# A nanobody against a DUF5348 domain-containing protein

Our target was a DUF5348 domain-containing protein from Bacillota, possibly one domain of it: MHHVHQLVYCPSSKRWHAYEGENYCCPILAGDVICIRVQDRYFPARVERDTRWYLLIGDDKFVLHPKQKYDTILLF

Our starting binder was a 115-residue nanobody: EVQLVESGGGLVQTGDSLRLSCAASGSGSIIDNMAWFRQAPGKQRELVARVNLYGDTHYADFAKVRFTISRDTAKQTVYLQMSSLRPEDTAVYYCAVIAPFQTYWGQGTQVTVSS

Predicted starting complex, target first:
């Protein structure tokens, strides 16, 4: 059963963390593969970081904004 | 399609070390994420450790001190070095390749730790 998690940026670790409700699950690493919700659909994405965190969805880059929260399904 | 073959399991005593290996083969796609999972009888399969293409790793709490994951990208092989083994580490260990929307699994290798 796949549970939806929420990605929340953690300023102290400078990484995105996944939560199920209020429960911390795990960090998200550059290079991880996740499913990210865009509007009403989930898309496969690879998490990347250069100067900013972003997702690769196909050939497109989507910057992750630190004050936003994102819905995801973890594949691990 | 990705084929995964684990090796290195066996019967050992408490305190022993084991090194598991998993070779990936198949289509020519770059393998981004590799992992080890384990499943003890009557329990759910759980993540032990994962490593991505950049070599960054993450470990379950029980594995952080005693286990080390590594990979050889040229051989498309992932390793799990297990140290200070305990009876509660007894499980089938599965190699996995994590790809978009799909995880590929190996057949598993049995690790049994006697007291």
């Amino acid at each position: 059963m796949h549970h939806v998690h929420q990605l929340v940026y953690c300023p102290s670790s400078k990484r995105w963390h996944a939560y199920e409700g209020e429960n911390y699950c795990c960090p998200i690493l550059a290079g991880d593969v996740i499913c990210i919700r865009v509007q009403d659909r989930y898309f496969p994405a690879r998490v990347e970081r250069d100067t900013r965190w972003y997702l690769l969805i196909g050939d497109d880059k989507f910057v992750l904004h630190p004050k936003q929260k994102y819905d995801t399904i973890l594949l691990f | 399609e990705v084929q995964l073959v684990e090796s290195g399991g066996g019967l050992v005593q408490t305190g022993d070390s084991l090194r598991l290996s998993c070779a990936a083969s198949g289509s020519g796609s770059i393998i981004d994420n590799m992992a080890w999972f384990r499943q003890a009888p009557g329990k759910q399969r759980e993540l032990v450790a994962r490593v991505n293409l950049y070599g960054d790793t993450h470990y379950a709490d029980f594995a952080k001190v005693r286990f080390t994951i590594s990979r050889d990208t040229a051989k498309q092989t992932v390793y799990l070095q297990m140290s200070s083994l305990r009876p509660e580490d007894t499980a089938v260990y599965y190699c996995a390749v994590i790809a978009p929307f799909q995880t590929y699994w190996g057949q598993g290798t049995q690790v049994t730790v006697s007291s």

The site took in target residues Cys26 to Val33 and Pro44 to Arg49, along with Arg15, Trp53, Leu75 and Phe76. Most lay in strands, with Ile28 to Ala30, Leu75 and Phe76 in loops. Numbering runs sequentially along each chain, without an antibody scheme.

Every structure and binding effect here, however plausible, was computed rather than measured. A script chose the mutations, and each mutant was compared with the best design so far, the baseline. The first baseline had no reliably modelled pose.

## CDR2 and its CDR1 neighbour

The N52W mutant was predicted to lose affinity. Neither asparagine nor tryptophan at this CDR2 position gave a dependable pose, so contacts could not explain why.

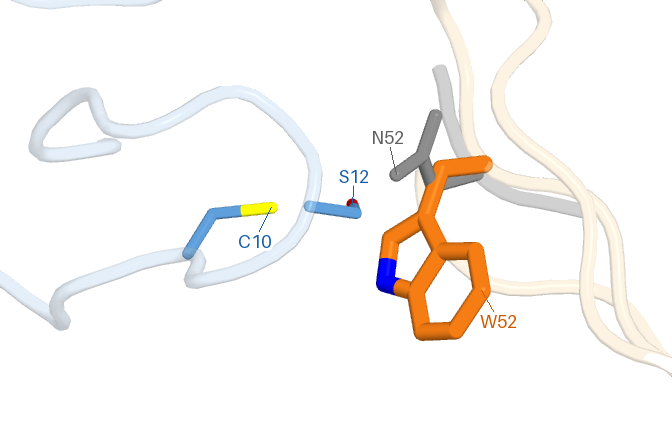
N52W near target Cys10 and Ser12, with the old binder overlaid on the new pose, the old side chain gray, the new one orange and target residues blue. These views use one predicted model apiece and draw its polar contacts as dashes; a bond that most other predictions lack is treated as absent in the text.

From what the model said, N33D with Y54R likely diminished binding. These put a negative charge in CDR1 and a positive one in CDR2, but the placement stayed uncertain and we could blame neither individually.

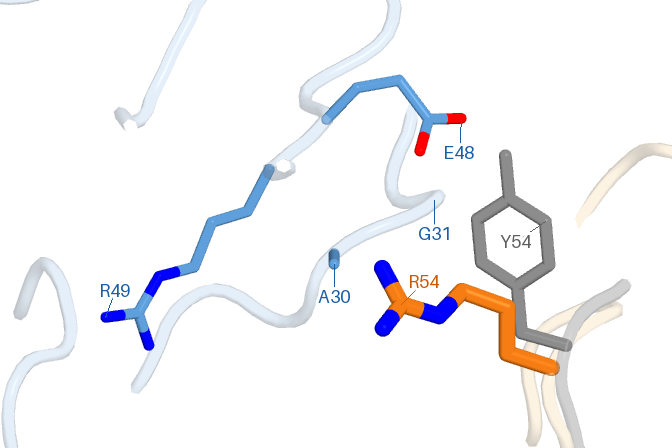
Y54R beside target Ala30, Gly31, Glu48 and Arg49.

Next came R50Q with N52Q, and predicted affinity worsened. CDR2 gave up a positive charge and lengthened an amide side chain, again with no trustworthy structure to interpret.

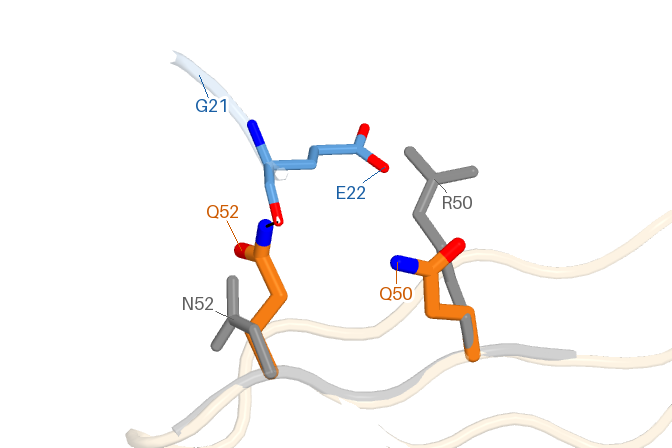
R50Q and N52Q near target Gly21 and Glu22, with the old binder overlaid on the new pose.

If tested, N52T with D56N was expected to come out ahead of the baseline, and we kept both. Now the model settled on a pose. Binder Thr52 lay against the target from Leu29 through Asp32, binder Asn56 rested on Leu29, and both hydrogen-bonded to the backbone of Ala30. Compact, neutral polar groups plausibly suited this exposed backbone, though we could not divide the credit.

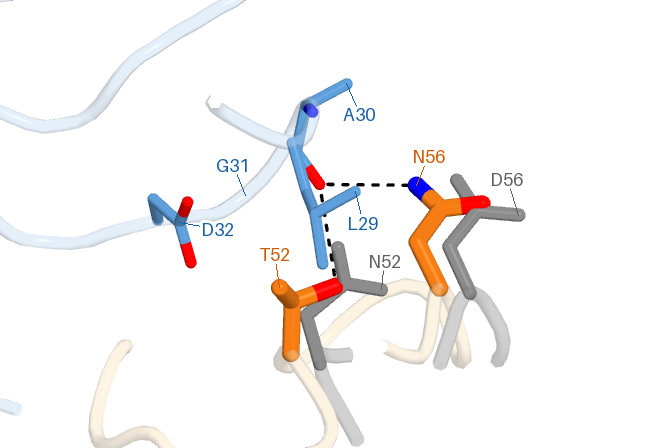
N52T and D56N against target Leu29, Ala30, Gly31 and Asp32.

With N33A, the binder was predicted to grip the target far worse. Binder Asn33 had hydrogen-bonded to the backbone of target Gly31, and with alanine the whole pose became uncertain. This baseline was evidently sensitive here, but whether through that bond or the shape of CDR1 was unclear.

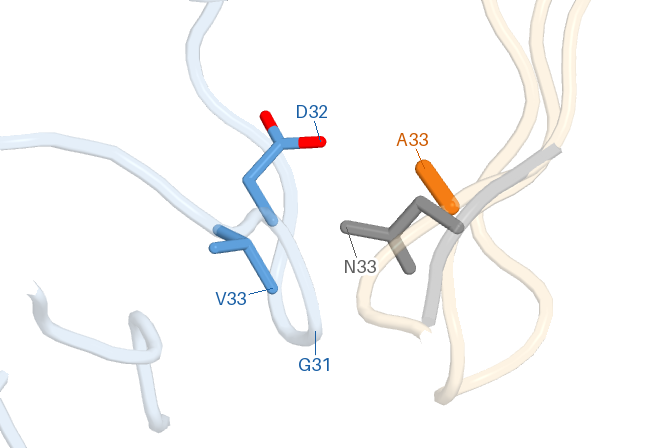
N33A overlaid on the earlier pose, beside target Gly31, Asp32 and Val33.

## CDR3 and the loops beside it

What T103R did to predicted binding was strengthen it, and it joined the baseline. In CDR3, threonine had hydrogen-bonded to the backbone of target Leu75, while arginine packed against that residue, as its long aliphatic stem allows. Binder Asn33 also gained contact with target Asp32 and Val33, including a hydrogen bond to the Val33 backbone. The benefit may therefore have come partly from reseating the binder.

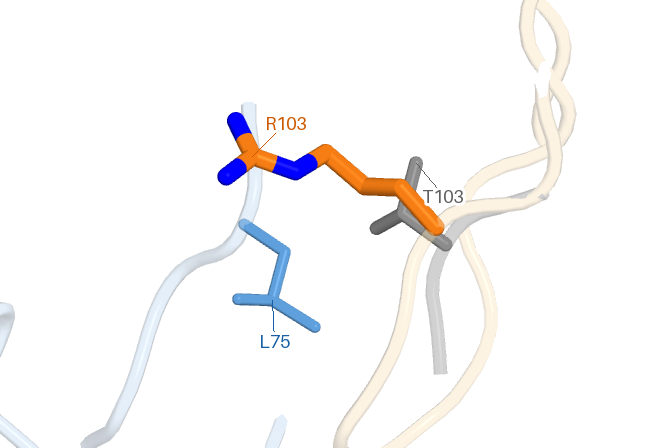
T103R beside target Leu75.

The mutant combining T52I, N56M and A99K lost a great deal of predicted affinity. Isoleucine and methionine lack the polar groups with which binder Thr52 and Asn56 could bond to target Ala30. Lysine added length and charge where binder Ala99 had only grazed target Val33 and Leu75. No reliable pose survived, and any of these could have been responsible.

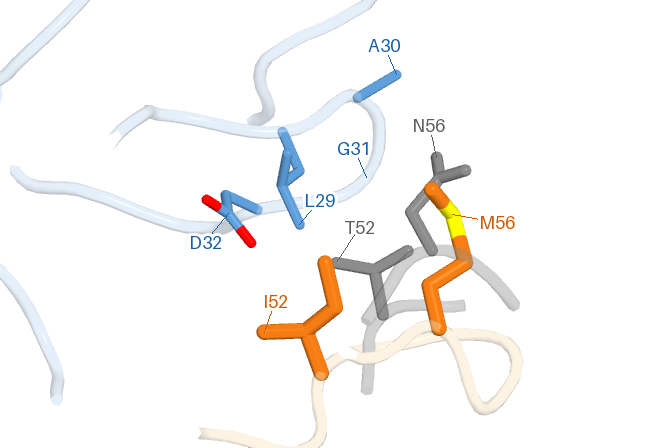
T52I and N56M beside target Leu29, Ala30, Gly31 and Asp32.

The model suggested that T57V with A99V likely diminished binding. Binder position 57 brushed target Leu29 either way, while Val99 lost alanine's faint contacts. Binder Asn33 gave up its bond to the target's Gly31 backbone and its packing on Asp32 and Val33. It bonded to Asp32 instead, and binder Ile98 reached Val33. That rearrangement may have been the cost, but we could not assign it to either mutation.

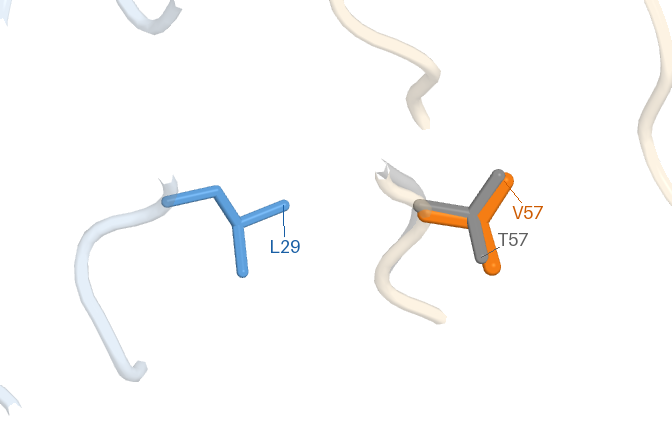
T57V beside target Leu29.

## The charged contacts and the CDR3 tip

We then tried D32E, R50K and P100Y together, and predicted affinity was roughly maintained, so the baseline stayed. Binder Glu32 kept aspartate's packing on target Val33 and its salt bridge to Arg46. Binder Lys50 kept the salt bridge to target Asp32 and the packing on Leu29, but lost arginine's contacts with Pro27 and Phe76. Binder Tyr100 lost proline's hold on target Val33 and Pro44.

Elsewhere, binder Asn33 traded its backbone bonds for one to target Asp32, and both it and binder Ala35 reached target Phe76. Preserved charges and new packing may have offset the losses.

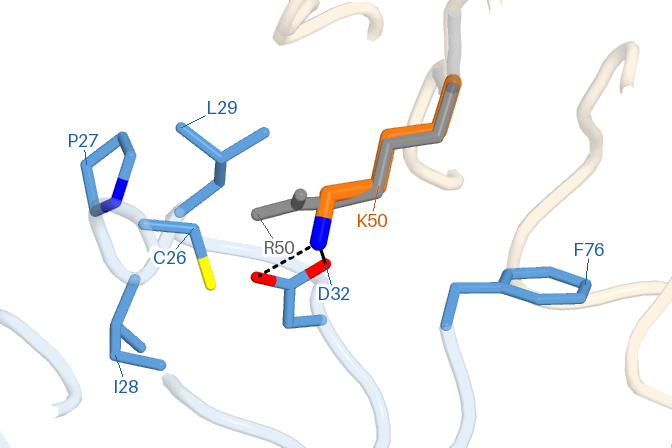
R50K among target Cys26, Pro27, Ile28, Leu29, Asp32 and Phe76.

In a test, P100A with Q102R would be expected to beat the baseline, and both were carried forward. Yet neither new residue steadily touched the target, whereas binder Pro100 had packed on Val33 and Pro44, and Gln102 had grazed Leu75.

The gain looked indirect. Binder Asn33, Ala35 and framework Phe37 gathered against target Phe76, although Asn33 lost packing on target Asp32 and Val33, and binder Phe101 left target Cys35. Perhaps the altered CDR3 let that exposed aromatic ring settle further into the binder.

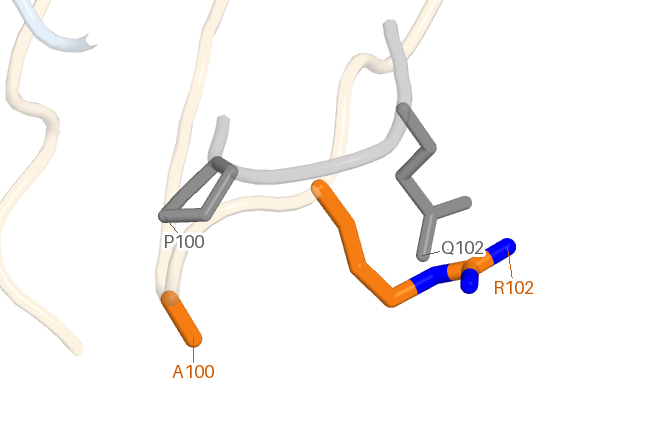
P100A and Q102R, with the old binder overlaid on the new pose and no target residue close enough to draw.

## Around the target's Leu29 and Phe76

With N33R and N56I, the modelled grip was far worse. Binder Asn33 had bonded to the backbones of target Gly31 and Val33 and touched Phe76, while binder Asn56 had packed on Leu29 and bonded to Ala30. The mutant had no dependable pose. Arginine may have crowded its space, or isoleucine may have fitted the loop poorly.

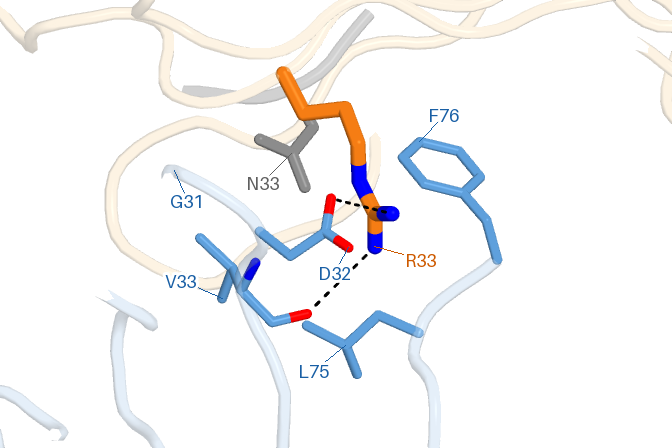
N33R among target Gly31, Asp32, Val33, Leu75 and Phe76.

The predicted effect of T52L with V97F was to weaken binding greatly. Leucine removed the hydroxyl with which binder Thr52 could bond to target Ala30, and phenylalanine added bulk where binder Val97 had just reached target Phe76. The model could no longer place the binder with confidence. Like the earlier isoleucine, this hinted that position 52 preferred something small and polar, though neither was tried alone.

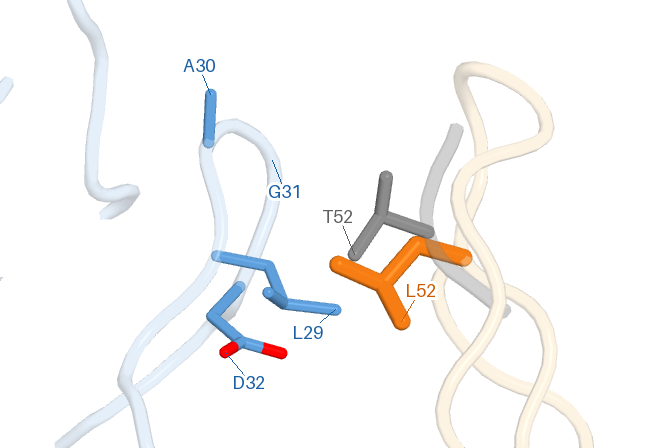
T52L beside target Leu29, Ala30, Gly31 and Asp32.

The A100Q mutant kept about the same predicted affinity and was not adopted. Neither alanine nor glutamine made lasting contact with the target, which probably explained the indifference.

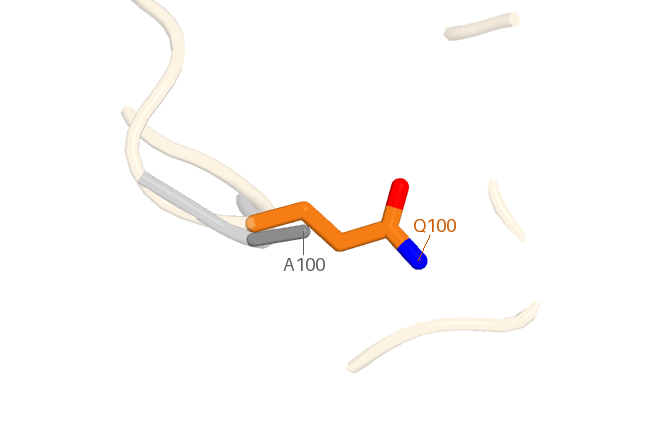
A100Q, with no target residue close enough to draw.

According to the model, A99V with R103N likely had little effect on binding, and the baseline stood. Binder position 99 stayed out of steady contact. Binder Asn103 kept the bond that arginine now made to the target's Leu75 backbone, but lost its packing on Phe76. Binder Phe101 gained Leu75, and Asn33 again exchanged its backbone bonds for one to target Asp32. These shifts apparently balanced.

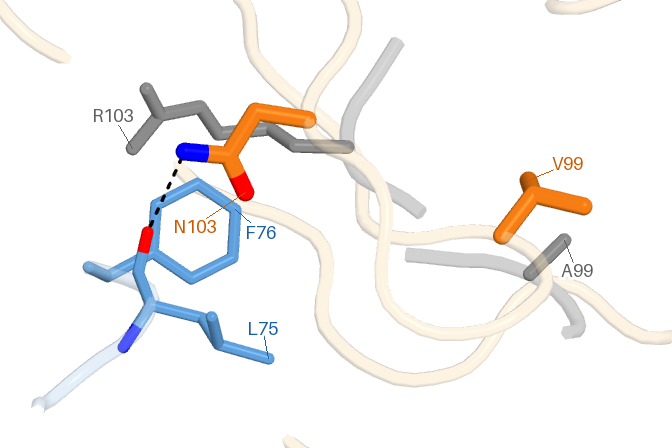
R103N and A99V beside target Leu75 and Phe76.

We tried N33G, L53I and N56W together, and predicted affinity improved, making this the baseline. Binder Trp56 gave up asparagine's hydrogen bond but spread across target Arg15, Leu29, Ala30 and Trp53. A broad indole ring suits such a mix of aliphatic, aromatic and cationic surfaces. Binder Ile53 newly grazed target Gly31, and binder His58 gained Leu29, while binder Ala96 left Phe76.

Binder Gly33 lost asparagine's backbone bonds and only skimmed target Phe76, so those bonds were dispensable in this setting. Tryptophan's packing may have compensated, or glycine may have allowed a fit that alanine could not. No mutant separated these possibilities.

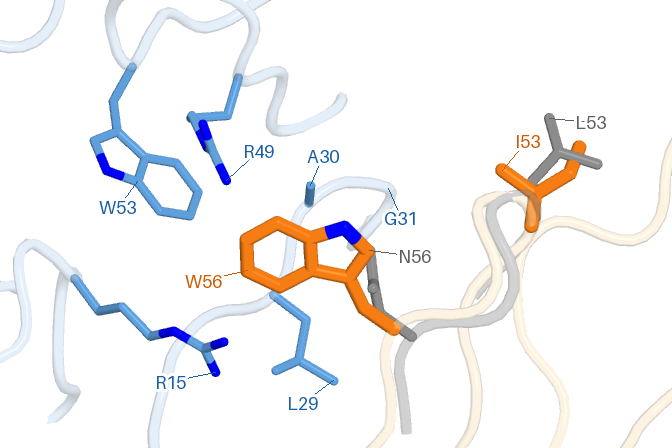
N56W and L53I among target Arg15, Leu29, Ala30, Gly31, Arg49 and Trp53.

If tested, R50L with I98L was expected to fall far behind the baseline. Binder Arg50 had formed a salt bridge with target Asp32, bonded to the Pro27 backbone and packed on Leu29 and Phe76. Binder Ile98 had packed on Leu75 and Phe76. The mutant's pose was unreliable. Losing the charge was a plausible cause, consistent with the glutamine and lysine mutants, but the changed branching at position 98 could have contributed.

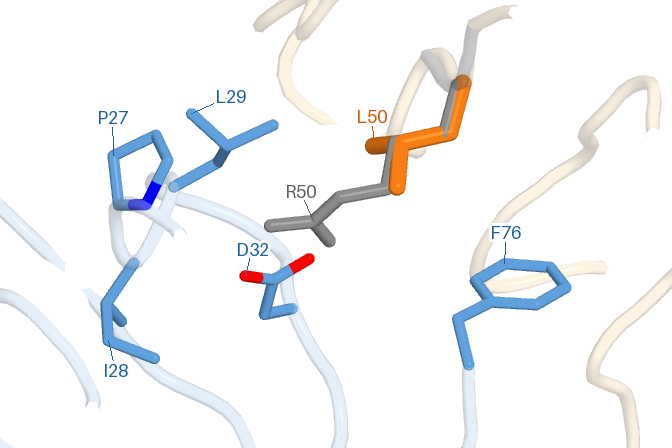
R50L overlaid on the earlier pose, among target Pro27, Ile28, Leu29, Asp32 and Phe76.

## The interface as a whole

The best design carried N33G, N52T, L53I, D56W, P100A, Q102R and T103R relative to the start. It had far better predicted binding and a confidently modelled interface.

Its sequence was: EVQLVESGGGLVQTGDSLRLSCAASGSGSIIDGMAWFRQAPGKQRELVARVTIYGWTHYADFAKVRFTISRDTAKQTVYLQMSSLRPEDTAVYYCAVIAAFRRYWGQGTQVTVSS

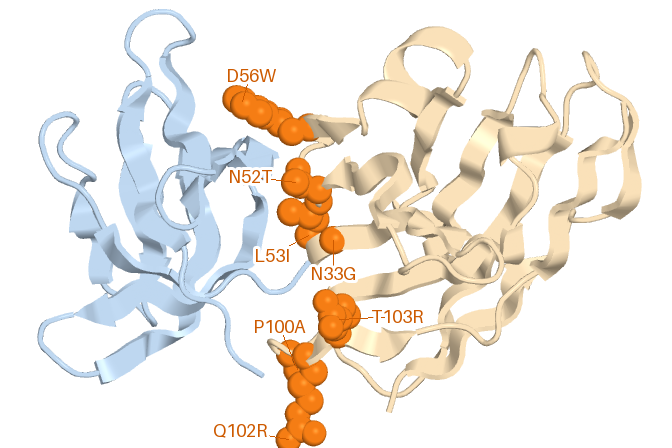
The final complex, with the target pale blue, the binder pale orange and side chains differing from the start as orange spheres.

So what did this target want? Along its stretch from Pro27 to Asp32, the predictions favored a positive charge at binder position 50, a small hydrogen-bonding threonine at 52 and a broad tryptophan at 56. Binder His58 packed alongside, and binder Tyr54 covered target Ala30 and Gly31 while bonding to Glu48. An acid at binder position 32 paired with target Arg46.

The predictions also favored a largely nonpolar cradle for target Leu75 and Phe76, built from binder Ala35, Phe37 and Ile98, with a residue at 103 able to bond to the Leu75 backbone. Binder Phe101 covered target Val33 and Pro44, while position 100 was comparatively forgiving.

The clearest thing to avoid was alanine in place of binder Asn33, although glycine served there in the best design. With less certainty, since they came in combinations, the predictions also disfavored aspartate or arginine at 33, an uncharged residue at 50, larger side chains at 52, methionine or isoleucine at 56, phenylalanine at 97 and lysine at 99.